Researcher: The binder covers the target's N-terminal stretch, its C-terminal helix and tail, and the loops beside them. The target is a response regulatory domain-containing protein from Geomonas, and the binder is an antibody Fv.

Target sequence: METSNRESGSLSLLLVEDDAEACTLVARALSMKFRQIRLLTAENGALGLELYQEHRPDIVLTDIKMPVMDGITMAGKIRELHDHAVICVLSAYCDAQEYRKQAEGLDVCHFLPKPVDYSTLFAAIDDCIATVAKRWS

Starting binder: VH: QVQLVQSGSEVKKPGASVTVSCKASGYTFTSYYMHWVRQAPGQGLEWIGWIDPEDEEKNYGQKFEDRVSMTRETSISTAYMELRSLRSDDTAVYYCLTFIILEGTFSAYWGQGTLVTVSS VL: DIQMTQSPSTLSASVGDRVTITCRASQTVDDFLAWYQQKPGKAPNILIYKASNLVNGVPARFSGGGSGTEFTLTISGLQPDDFATYYCQQQKDNRITFGQGTKVEIK

Co-folded model of the target and the binder:
């Protein structure tokens, strides 16, 4: 079975965000900053989990409050599937302390309160990239 | 471009120690583990351990735990592997190795190798 | 530590052949498996990581498969440049073990 060299060997990131405009903006920013990254997007945690099971993306970046399945529930299920999964979460400022406690139990790599600027987001993704390489080594 | 350049070959007597250096360039040295691997003449690859250059966290292969020390100097992007109490069966080519993701693509980079010969 | 056993130890093949090398782990390594090619006097070059992901710049005739305890490297349409020694490598739990190697020789 042949695969494209352009698609093989590329880092993959699953972005889970229910706001279509926010998803488009973040996806575009990530694609411009990390040009070789393969992006997958999902509009809720249930679809995110399905894509994770099918594609095993290297990094998961998720909002928390979403319909159908929230980001914390999805992260918990992903952790059950892959103990060393690299997961970053975004949370609204007013909810940050409550969700931070839940995220600590799941060993997420970064918890980023919104609004997060792109400089902070890119630094977190760079650290996630290094973690992927380390956990692979 | 990513490059790992190792120190030159060494000839040692049994009981001595050797230190091999690995100078890194072309990537953020402190972000990725540095591994050490050896290969005896005509033999396969044997993992020695890794060091995290950020904080000097280490993980050594069980065979080497009591004889190896890994260190680094971040200011010159250089990792070091010391092997003590050398025996003739430590004769091998020693490699540094790192796994890096650059611009979203994964790869592994090896140093050119350092031959260490242990003979009386 | 997890032992990795390759088969065969030596494989004779002709240009154009499809060859398959097998790597077996003593316990599950999930998909934390890489394949390397090494030519005499040179450091190894990585071909595949995460069991099946082709490293950029590696020819499409190389492919990897398997998970858990049994893995394969397949070369479809063997070329003269492919006569070399191949190693599998696991890195579950950030500890590395290599297979003993498979030498691919010209028939």
């Amino acid at each position: 079975m042949e695969t494209s060299n352009r698609e093989s060997g590329s880092l993959s990131l699953l972005l889970v965000e229910d706001d279509a405009e926010a998803c488009t903006l973040v996806a575009r920013a990530l694609s411009m900053k990390f040009r070789q990254i393969r992006l997958l997007t999902a509009e809720n945690g249930a679809l995110g989990l399905e894509l994770y099971q099918e594609h095993r993306p290297d990094i998961v970046l998720t909002d928390i409050k979403m319909p159908v399945m929230d980001g914390i529930t999805m992260a918990g299920k992903i952790r059950e599937l892959h103990d060393h999964a690299v997961i970053c979460v975004l949370s609204a400022y007013c909810d940050a302390q409550e969700y931070r406690k839940q995220a600590e139990g799941l060993d997420v790599c970064h918890f980023l309160p919104k609004p997060v600027d792109y400089s902070t987001l890119f630094a977190a993704i760079d650290d996630c990239i290094a973690t992927v390489a380390k956990r692979w080594s | 471009q990513v490059q790992l350049v190792q120190s030159g070959s060494e000839v040692k007597k049994p009981g001595a120690s050797v230190t091999v250096s690995c100078k890194a360039s072309g990537y953020t040295f402190t972000s990725y583990y540095m591994h050490w691997v050896r290969q005896a003449p005509g033999q396969g690859l044997e993992w020695i351990g890794w060091i995290d250059p950020e904080d000097e966290e280490k993980n050594y292969g069980q065979k080497f735990e009591d004889r190896v020390s890994m260190t680094r100097e971040t200011s010159i992007s250089t990792a070091y592997m010391e092997l003590r109490s050398l025996r003739s069966d430590d004769t091998a080519v020693y490699y540094c190795l790192t796994f890096i993701i650059l611009e979203g693509t994964f790869s592994a980079y090896w140093g050119q190798g350092t031959l260490v010969t242990v003979s009386s | 530590d997890i032992q990795m056993t390759q088969s065969p130890s030596t494989l004779s093949a002709s240009v154009g052949d499809r060859v398959t090398i097998t790597c077996r782990a003593s316990q599950t390594v999930d998909d934390f498996l890489a394949w390397y090619q090494q030519k005499p006097g040179k450091a190894p070059n990585i071909l595949i990581y995460k069991a099946s992901n082709l490293v950029n710049g590696v020819p499409a005739r190389f492919s990897g498969g398997g998970s858990g305890t049994e893995f394969t490297l397949t070369i479809s349409g063997l070329q003269p440049d492919d006569f070399a020694t191949y190693y599998c490598q696991q890195q579950k739990d950030n500890r590395i073990t290599f297979g003993q190697g498979t030498k691919v020789e010209i028939k």

Modeller: Every structure and binding effect here is computed, not measured. HC and LC mark the binder's heavy and light chains, and residues without either label belong to the target. Numbering runs sequentially along each chain, without an antibody scheme. The baseline is the best design so far.

Researcher: Is LC L33K with LC N53F worth making?

Modeller: Not for binding; no change is expected. In CDR-L2, the phenylalanine rests against E7, where asparagine only grazed G9. In CDR-L1, the lysine loses leucine's faint touch on W136. The starting design remains the baseline.

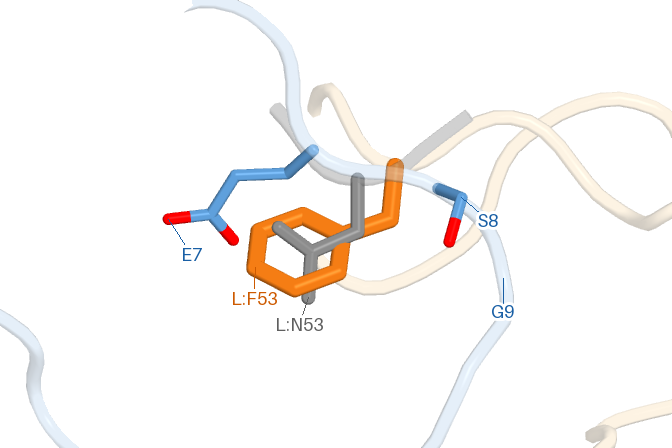
LC N53F beside E7, S8 and G9, with the old side chain gray, the new one orange and target residues blue. Dashes in these pictures mark polar contacts in a single prediction; the text goes by what most predictions agree on, which may be fewer bonds.

Researcher: Would HC G104L be preferred over the baseline?

Modeller: Yes, it is predicted to bind far better and becomes the baseline. Glycine at this CDR-H3 position offers only a backbone hydrogen bond to L11. Leucine keeps that bond and nestles against L11, F34, Q36 and I37. Covering this largely hydrophobic patch probably outweighs the contacts LC Y49 loses with G9 and W136.

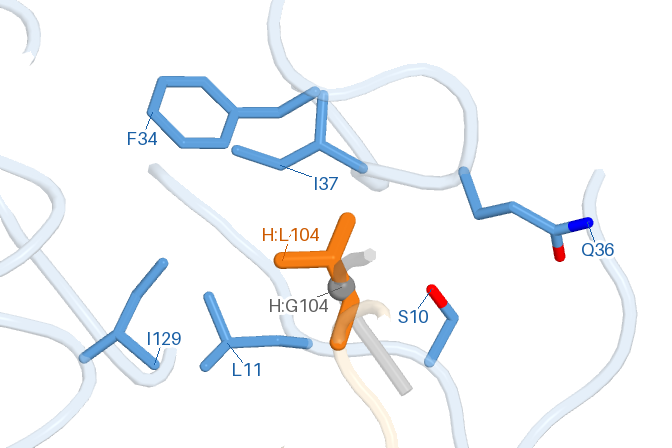
HC G104L among L11, F34, Q36 and I37.

Researcher: How would you describe the impact of LC F32V with LC D93L?

Modeller: Negligible, by prediction, so neither is kept. The smaller valine in CDR-L1 still meets W136 but loses H84. In CDR-L3, leucine removes a negative charge near D83, and LC K92 forms a salt bridge there.

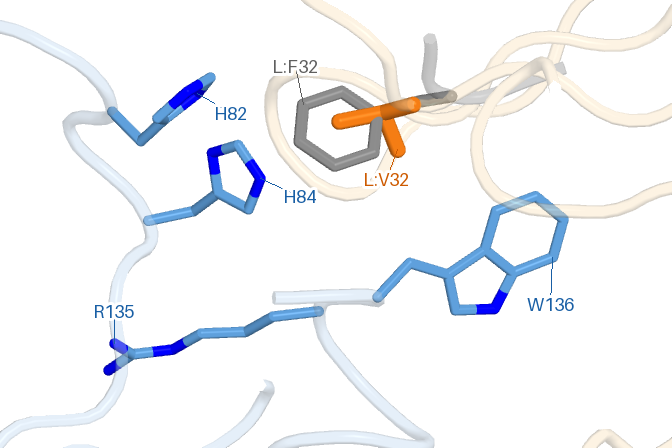
LC F32V near H82, H84 and W136.

Researcher: What does HC L104M do to binding?

Modeller: Nothing notable; predicted binding holds steady, and leucine stays. Methionine keeps the same contacts and also reaches I129, suggesting that either hydrophobic side chain covers the patch adequately.

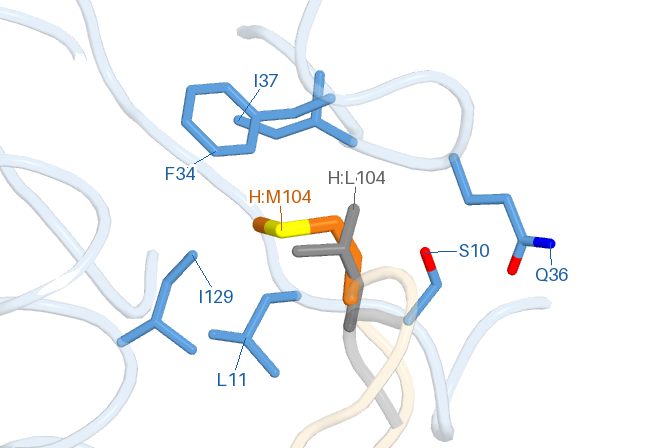
HC L104M among L11, F34, I37 and I129.

Researcher: Is HC S31Q with LC Y49S a favourable change?

Modeller: No, it is predicted to be strongly unfavourable. HC position 31, in CDR-H1, only brushes A130 and K134 either way. The framework serine loses tyrosine's slight contact with G9. The binder shifts, and HC F99 and LC A34 come off W136. That may explain the drop, but neither substitution can be singled out.

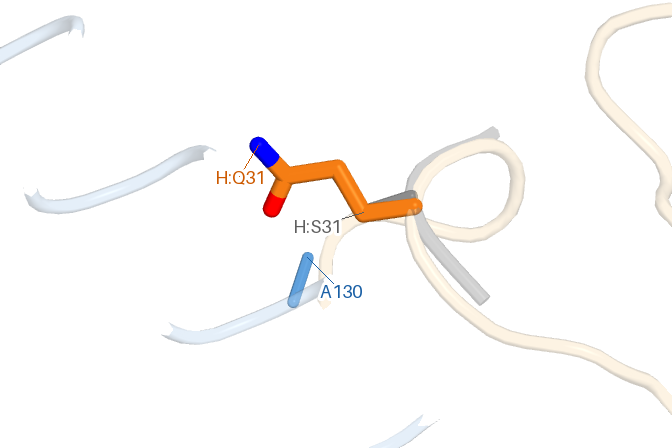
HC S31Q beside A130.

Researcher: If we make HC S31D and HC I100F, do we lose affinity?

Modeller: Yes, predicted affinity falls sharply. The aspartate still skims A130 and K134, and the CDR-H3 phenylalanine skims A133 as isoleucine did. The harm may be indirect, since HC L104 loses its packing against L11 and LC K50 its hydrogen bond to S137.

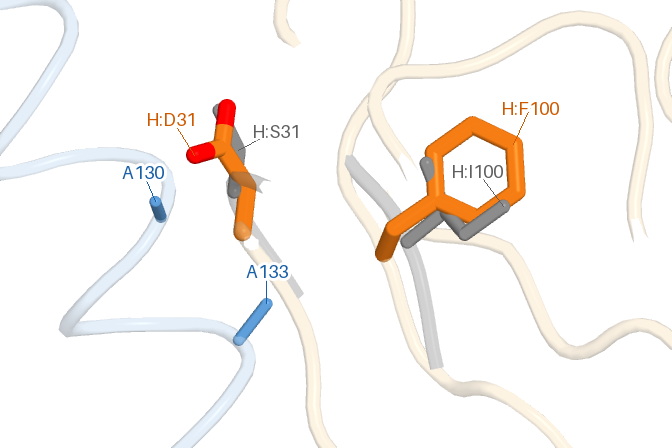
HC S31D and HC I100F near A130 and A133.

Researcher: Is HC F106Y worth trying?

Modeller: Probably not; binding is predicted to fall steeply. Either ring in this CDR-H3 position lies against W136, but with tyrosine the binder moves, parting HC F99 from W136 and LC F32 from H84. The added hydroxyl may be hard to accommodate.

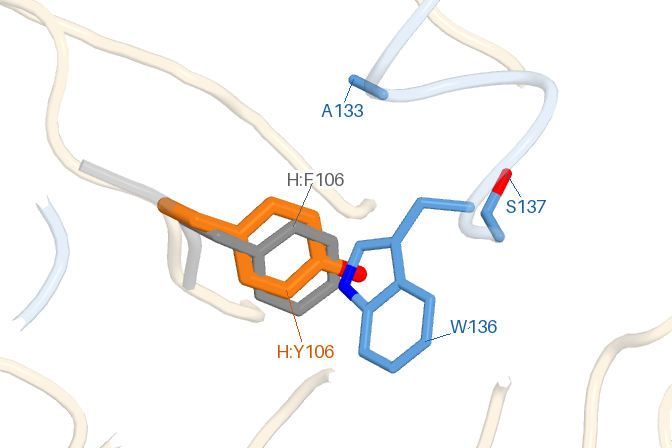
HC F106Y beside A133, W136 and S137.

Researcher: Would LC D93L alone be preferred over the baseline?

Modeller: No, neither is predicted to bind better, so the baseline stands. The like-charge pairing with D83 disappears, leucine's backbone hydrogen-bonds to H84, and LC K92 bridges to D83. These attractive-looking contacts bring no evident gain.

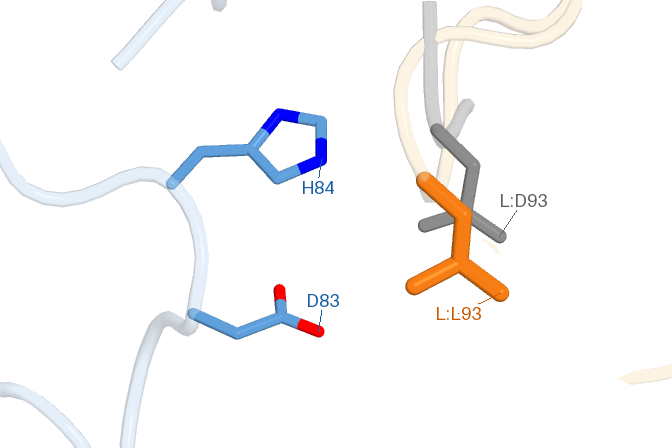
LC D93L beside D83 and H84.

Researcher: What is the impact of HC Y33I?

Modeller: Strongly negative, by prediction. Isoleucine in CDR-H1 still touches K134, which gains a salt bridge to HC E54. However, LC Q91 loses its bond to the K134 backbone, and HC L104 its packing on L11. A flat aromatic ring may support the long lysine side chain better than a branched aliphatic one does.

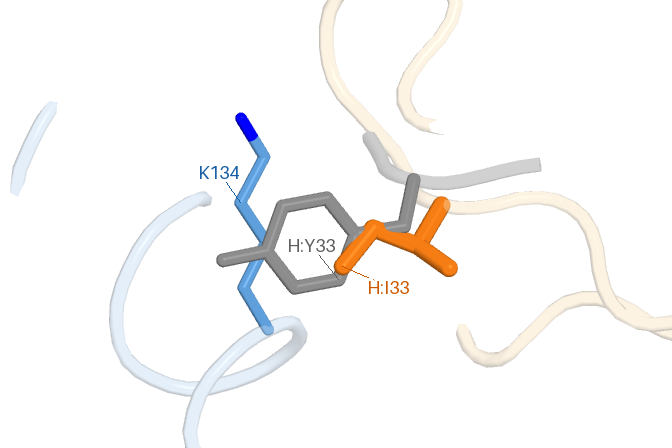
HC Y33I beside K134.

Researcher: What do HC S31G and HC Y33L do together?

Modeller: They greatly weaken predicted binding. In the baseline, the serine lies loosely by A130 and K134, and the tyrosine leans on K134. This design has no reliable modelled placement, so there are no new contacts to interpret.

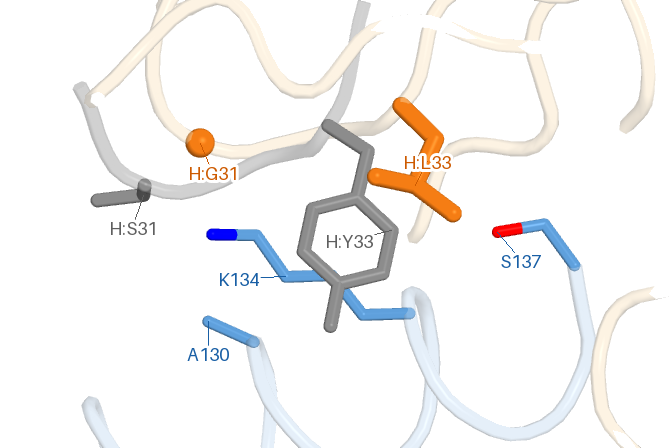
HC Y33L and HC S31G with A130, K134 and S137.

Researcher: Is HC L104P with LC Q91G favourable?

Modeller: No, a large loss is predicted. Proline, which has no backbone NH, loses the hydrogen bond to L11 as well as the F34 contact. Glycine in CDR-L3 gives up glutamine's bond to the K134 backbone and its packing against W136. The binder shifts, and both substitutions could contribute.

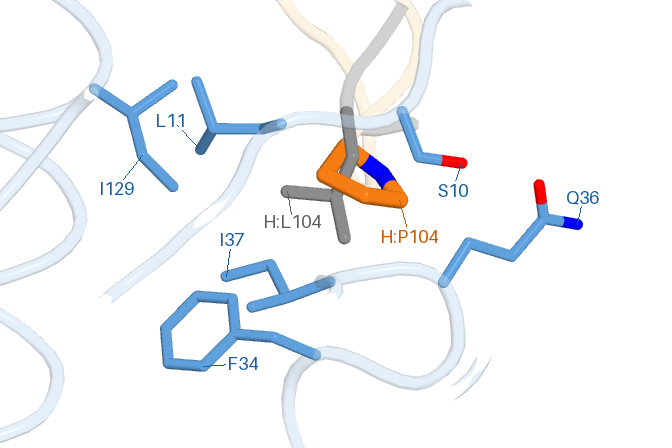
HC L104P among L11, F34, Q36 and I37.

Researcher: If we make LC K50I, do we lose affinity?

Modeller: Yes, computed affinity drops a long way. This CDR-L2 lysine forms a salt bridge with D58, hydrogen-bonds to the S137 backbone and lies along W136 and S137. Isoleucine retains only the W136 contact, so the charged tip probably matters.

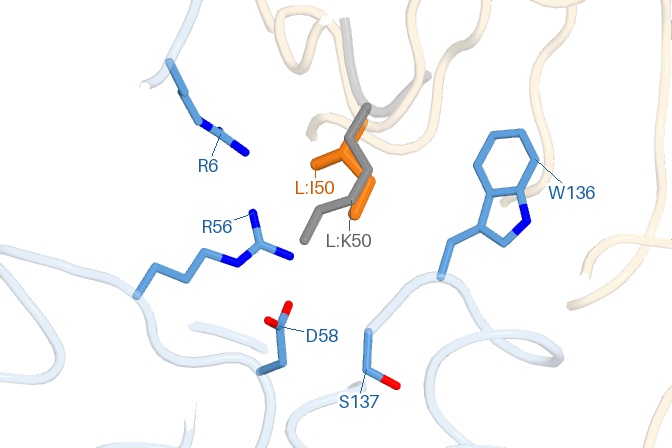
LC K50I near D58, W136 and S137.

Researcher: Is HC Y33W with LC F32Y worth it?

Modeller: Not for binding; it is expected to match the baseline, and neither is kept. Tryptophan preserves the packing against K134, consistent with an aromatic preference there. The new tyrosine keeps H84 and W136 and adds hydrogen bonds to H82 and the H84 backbone, with no net benefit for the pair.

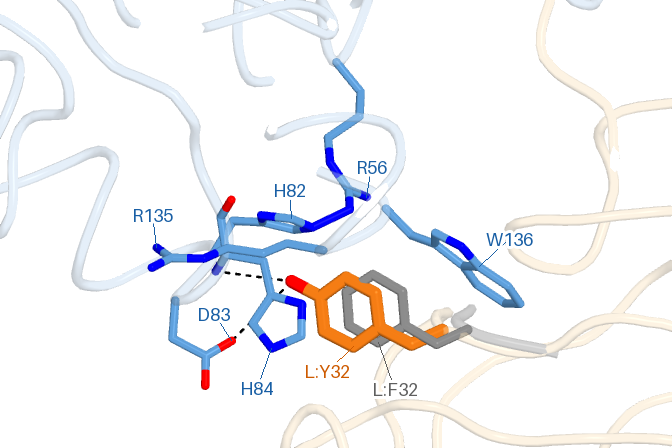
LC F32Y near H82, H84 and W136.

Researcher: Would LC F32L with LC K92R be preferred over the baseline?

Modeller: Yes, it is predicted to bind better, and both are carried forward. Leucine keeps phenylalanine's contacts with H84 and W136. In CDR-L3, arginine makes a salt bridge with D83, which lysine hardly reached. That may help, but lysine forms the same bridge in earlier designs without a gain, so the bridge alone is an incomplete explanation.

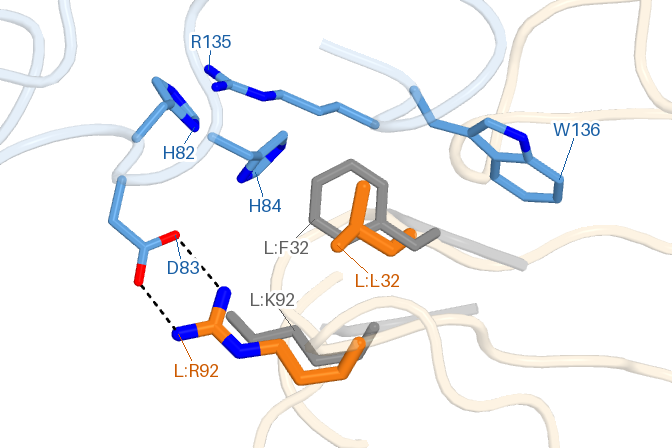
LC F32L and LC K92R near D83, H84 and W136.

Researcher: How would you describe the impact of LC N53V with LC D93K?

Modeller: Positive, by prediction, making this the baseline. Valine settles against R6, where asparagine had no lasting contact. LC position 93 has no stable partner before or after, though a positive charge may suit the neighbourhood of D83. LC D30 also trades its unfavourable closeness to D83 for contact with H84. The credit belongs to the pair.

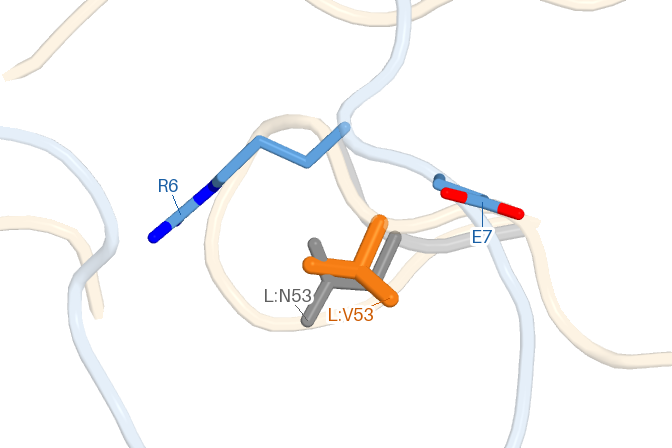
LC N53V beside R6 and E7.

Researcher: What does LC Q91G do on its own?

Modeller: It weakens predicted binding, so glutamine stays. Glycine only grazes the target's tail, giving up the K134 backbone bond and the W136 packing. New hydrogen bonds from LC Y49 to G9 and LC N94 to S137 apparently do not compensate.

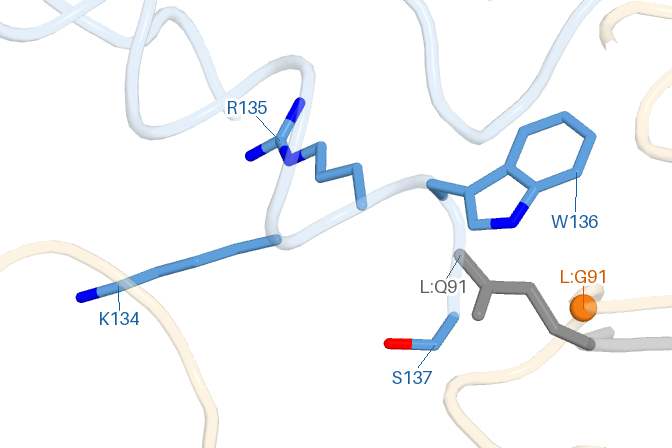
LC Q91G beside K134, R135, W136 and S137.

Researcher: Is HC I101V with LC N94G favourable?

Modeller: It is predicted to be neutral, and neither is kept. The shorter valine in CDR-H3 retains L11, I129 and A133 but loses V132. Glycine in CDR-L3 removes only glancing contacts with K134 and R135.

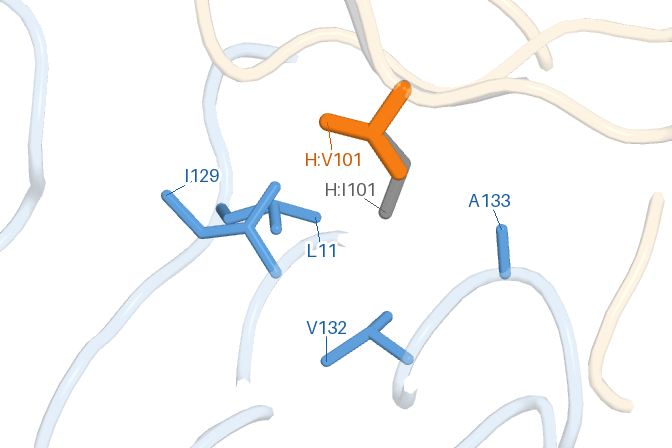
HC I101V among L11, I129, V132 and A133.

Researcher: Which design is best overall?

Modeller: The one carrying HC G104L with LC F32L, LC N53V, LC K92R and LC D93K. It is predicted to bind far better than the start, with a confidently modelled interface.

Final binder: VH: QVQLVQSGSEVKKPGASVTVSCKASGYTFTSYYMHWVRQAPGQGLEWIGWIDPEDEEKNYGQKFEDRVSMTRETSISTAYMELRSLRSDDTAVYYCLTFIILELTFSAYWGQGTLVTVSS VL: DIQMTQSPSTLSASVGDRVTITCRASQTVDDLLAWYQQKPGKAPNILIYKASVLVNGVPARFSGGGSGTEFTLTISGLQPDDFATYYCQQQRKNRITFGQGTKVEIK

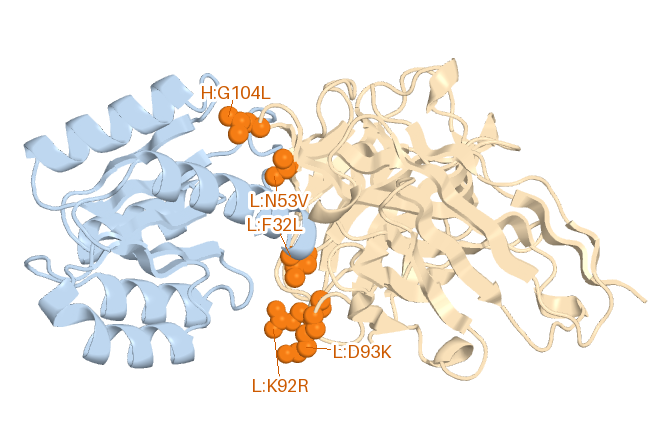
The whole final complex, with the target pale blue, the binder pale orange and side chains that differ from the start as orange spheres.

Researcher: What does this target want from a binder?

Modeller: The predictions favour leucine or methionine at HC position 104, covering L11, F34 and I37 while keeping the backbone bond to L11. Nearby, HC position 101 appears to accept isoleucine or valine. Around K134 and W136, they favour an aromatic ring at HC position 33, phenylalanine at HC position 106, the hydrogen-bonding LC Q91, and LC K50 reaching D58.

At the edges, they favour LC L32 paired with LC R92, and LC V53 paired with LC K93, combining aliphatic packing with positive charge in CDR-L3.

They argue against isoleucine at HC position 33 or LC position 50, tyrosine at HC position 106, and glycine at LC position 91. Proline at HC position 104, HC I100F, LC Y49S and replacements of HC S31 also look risky, although they appear only in paired substitutions.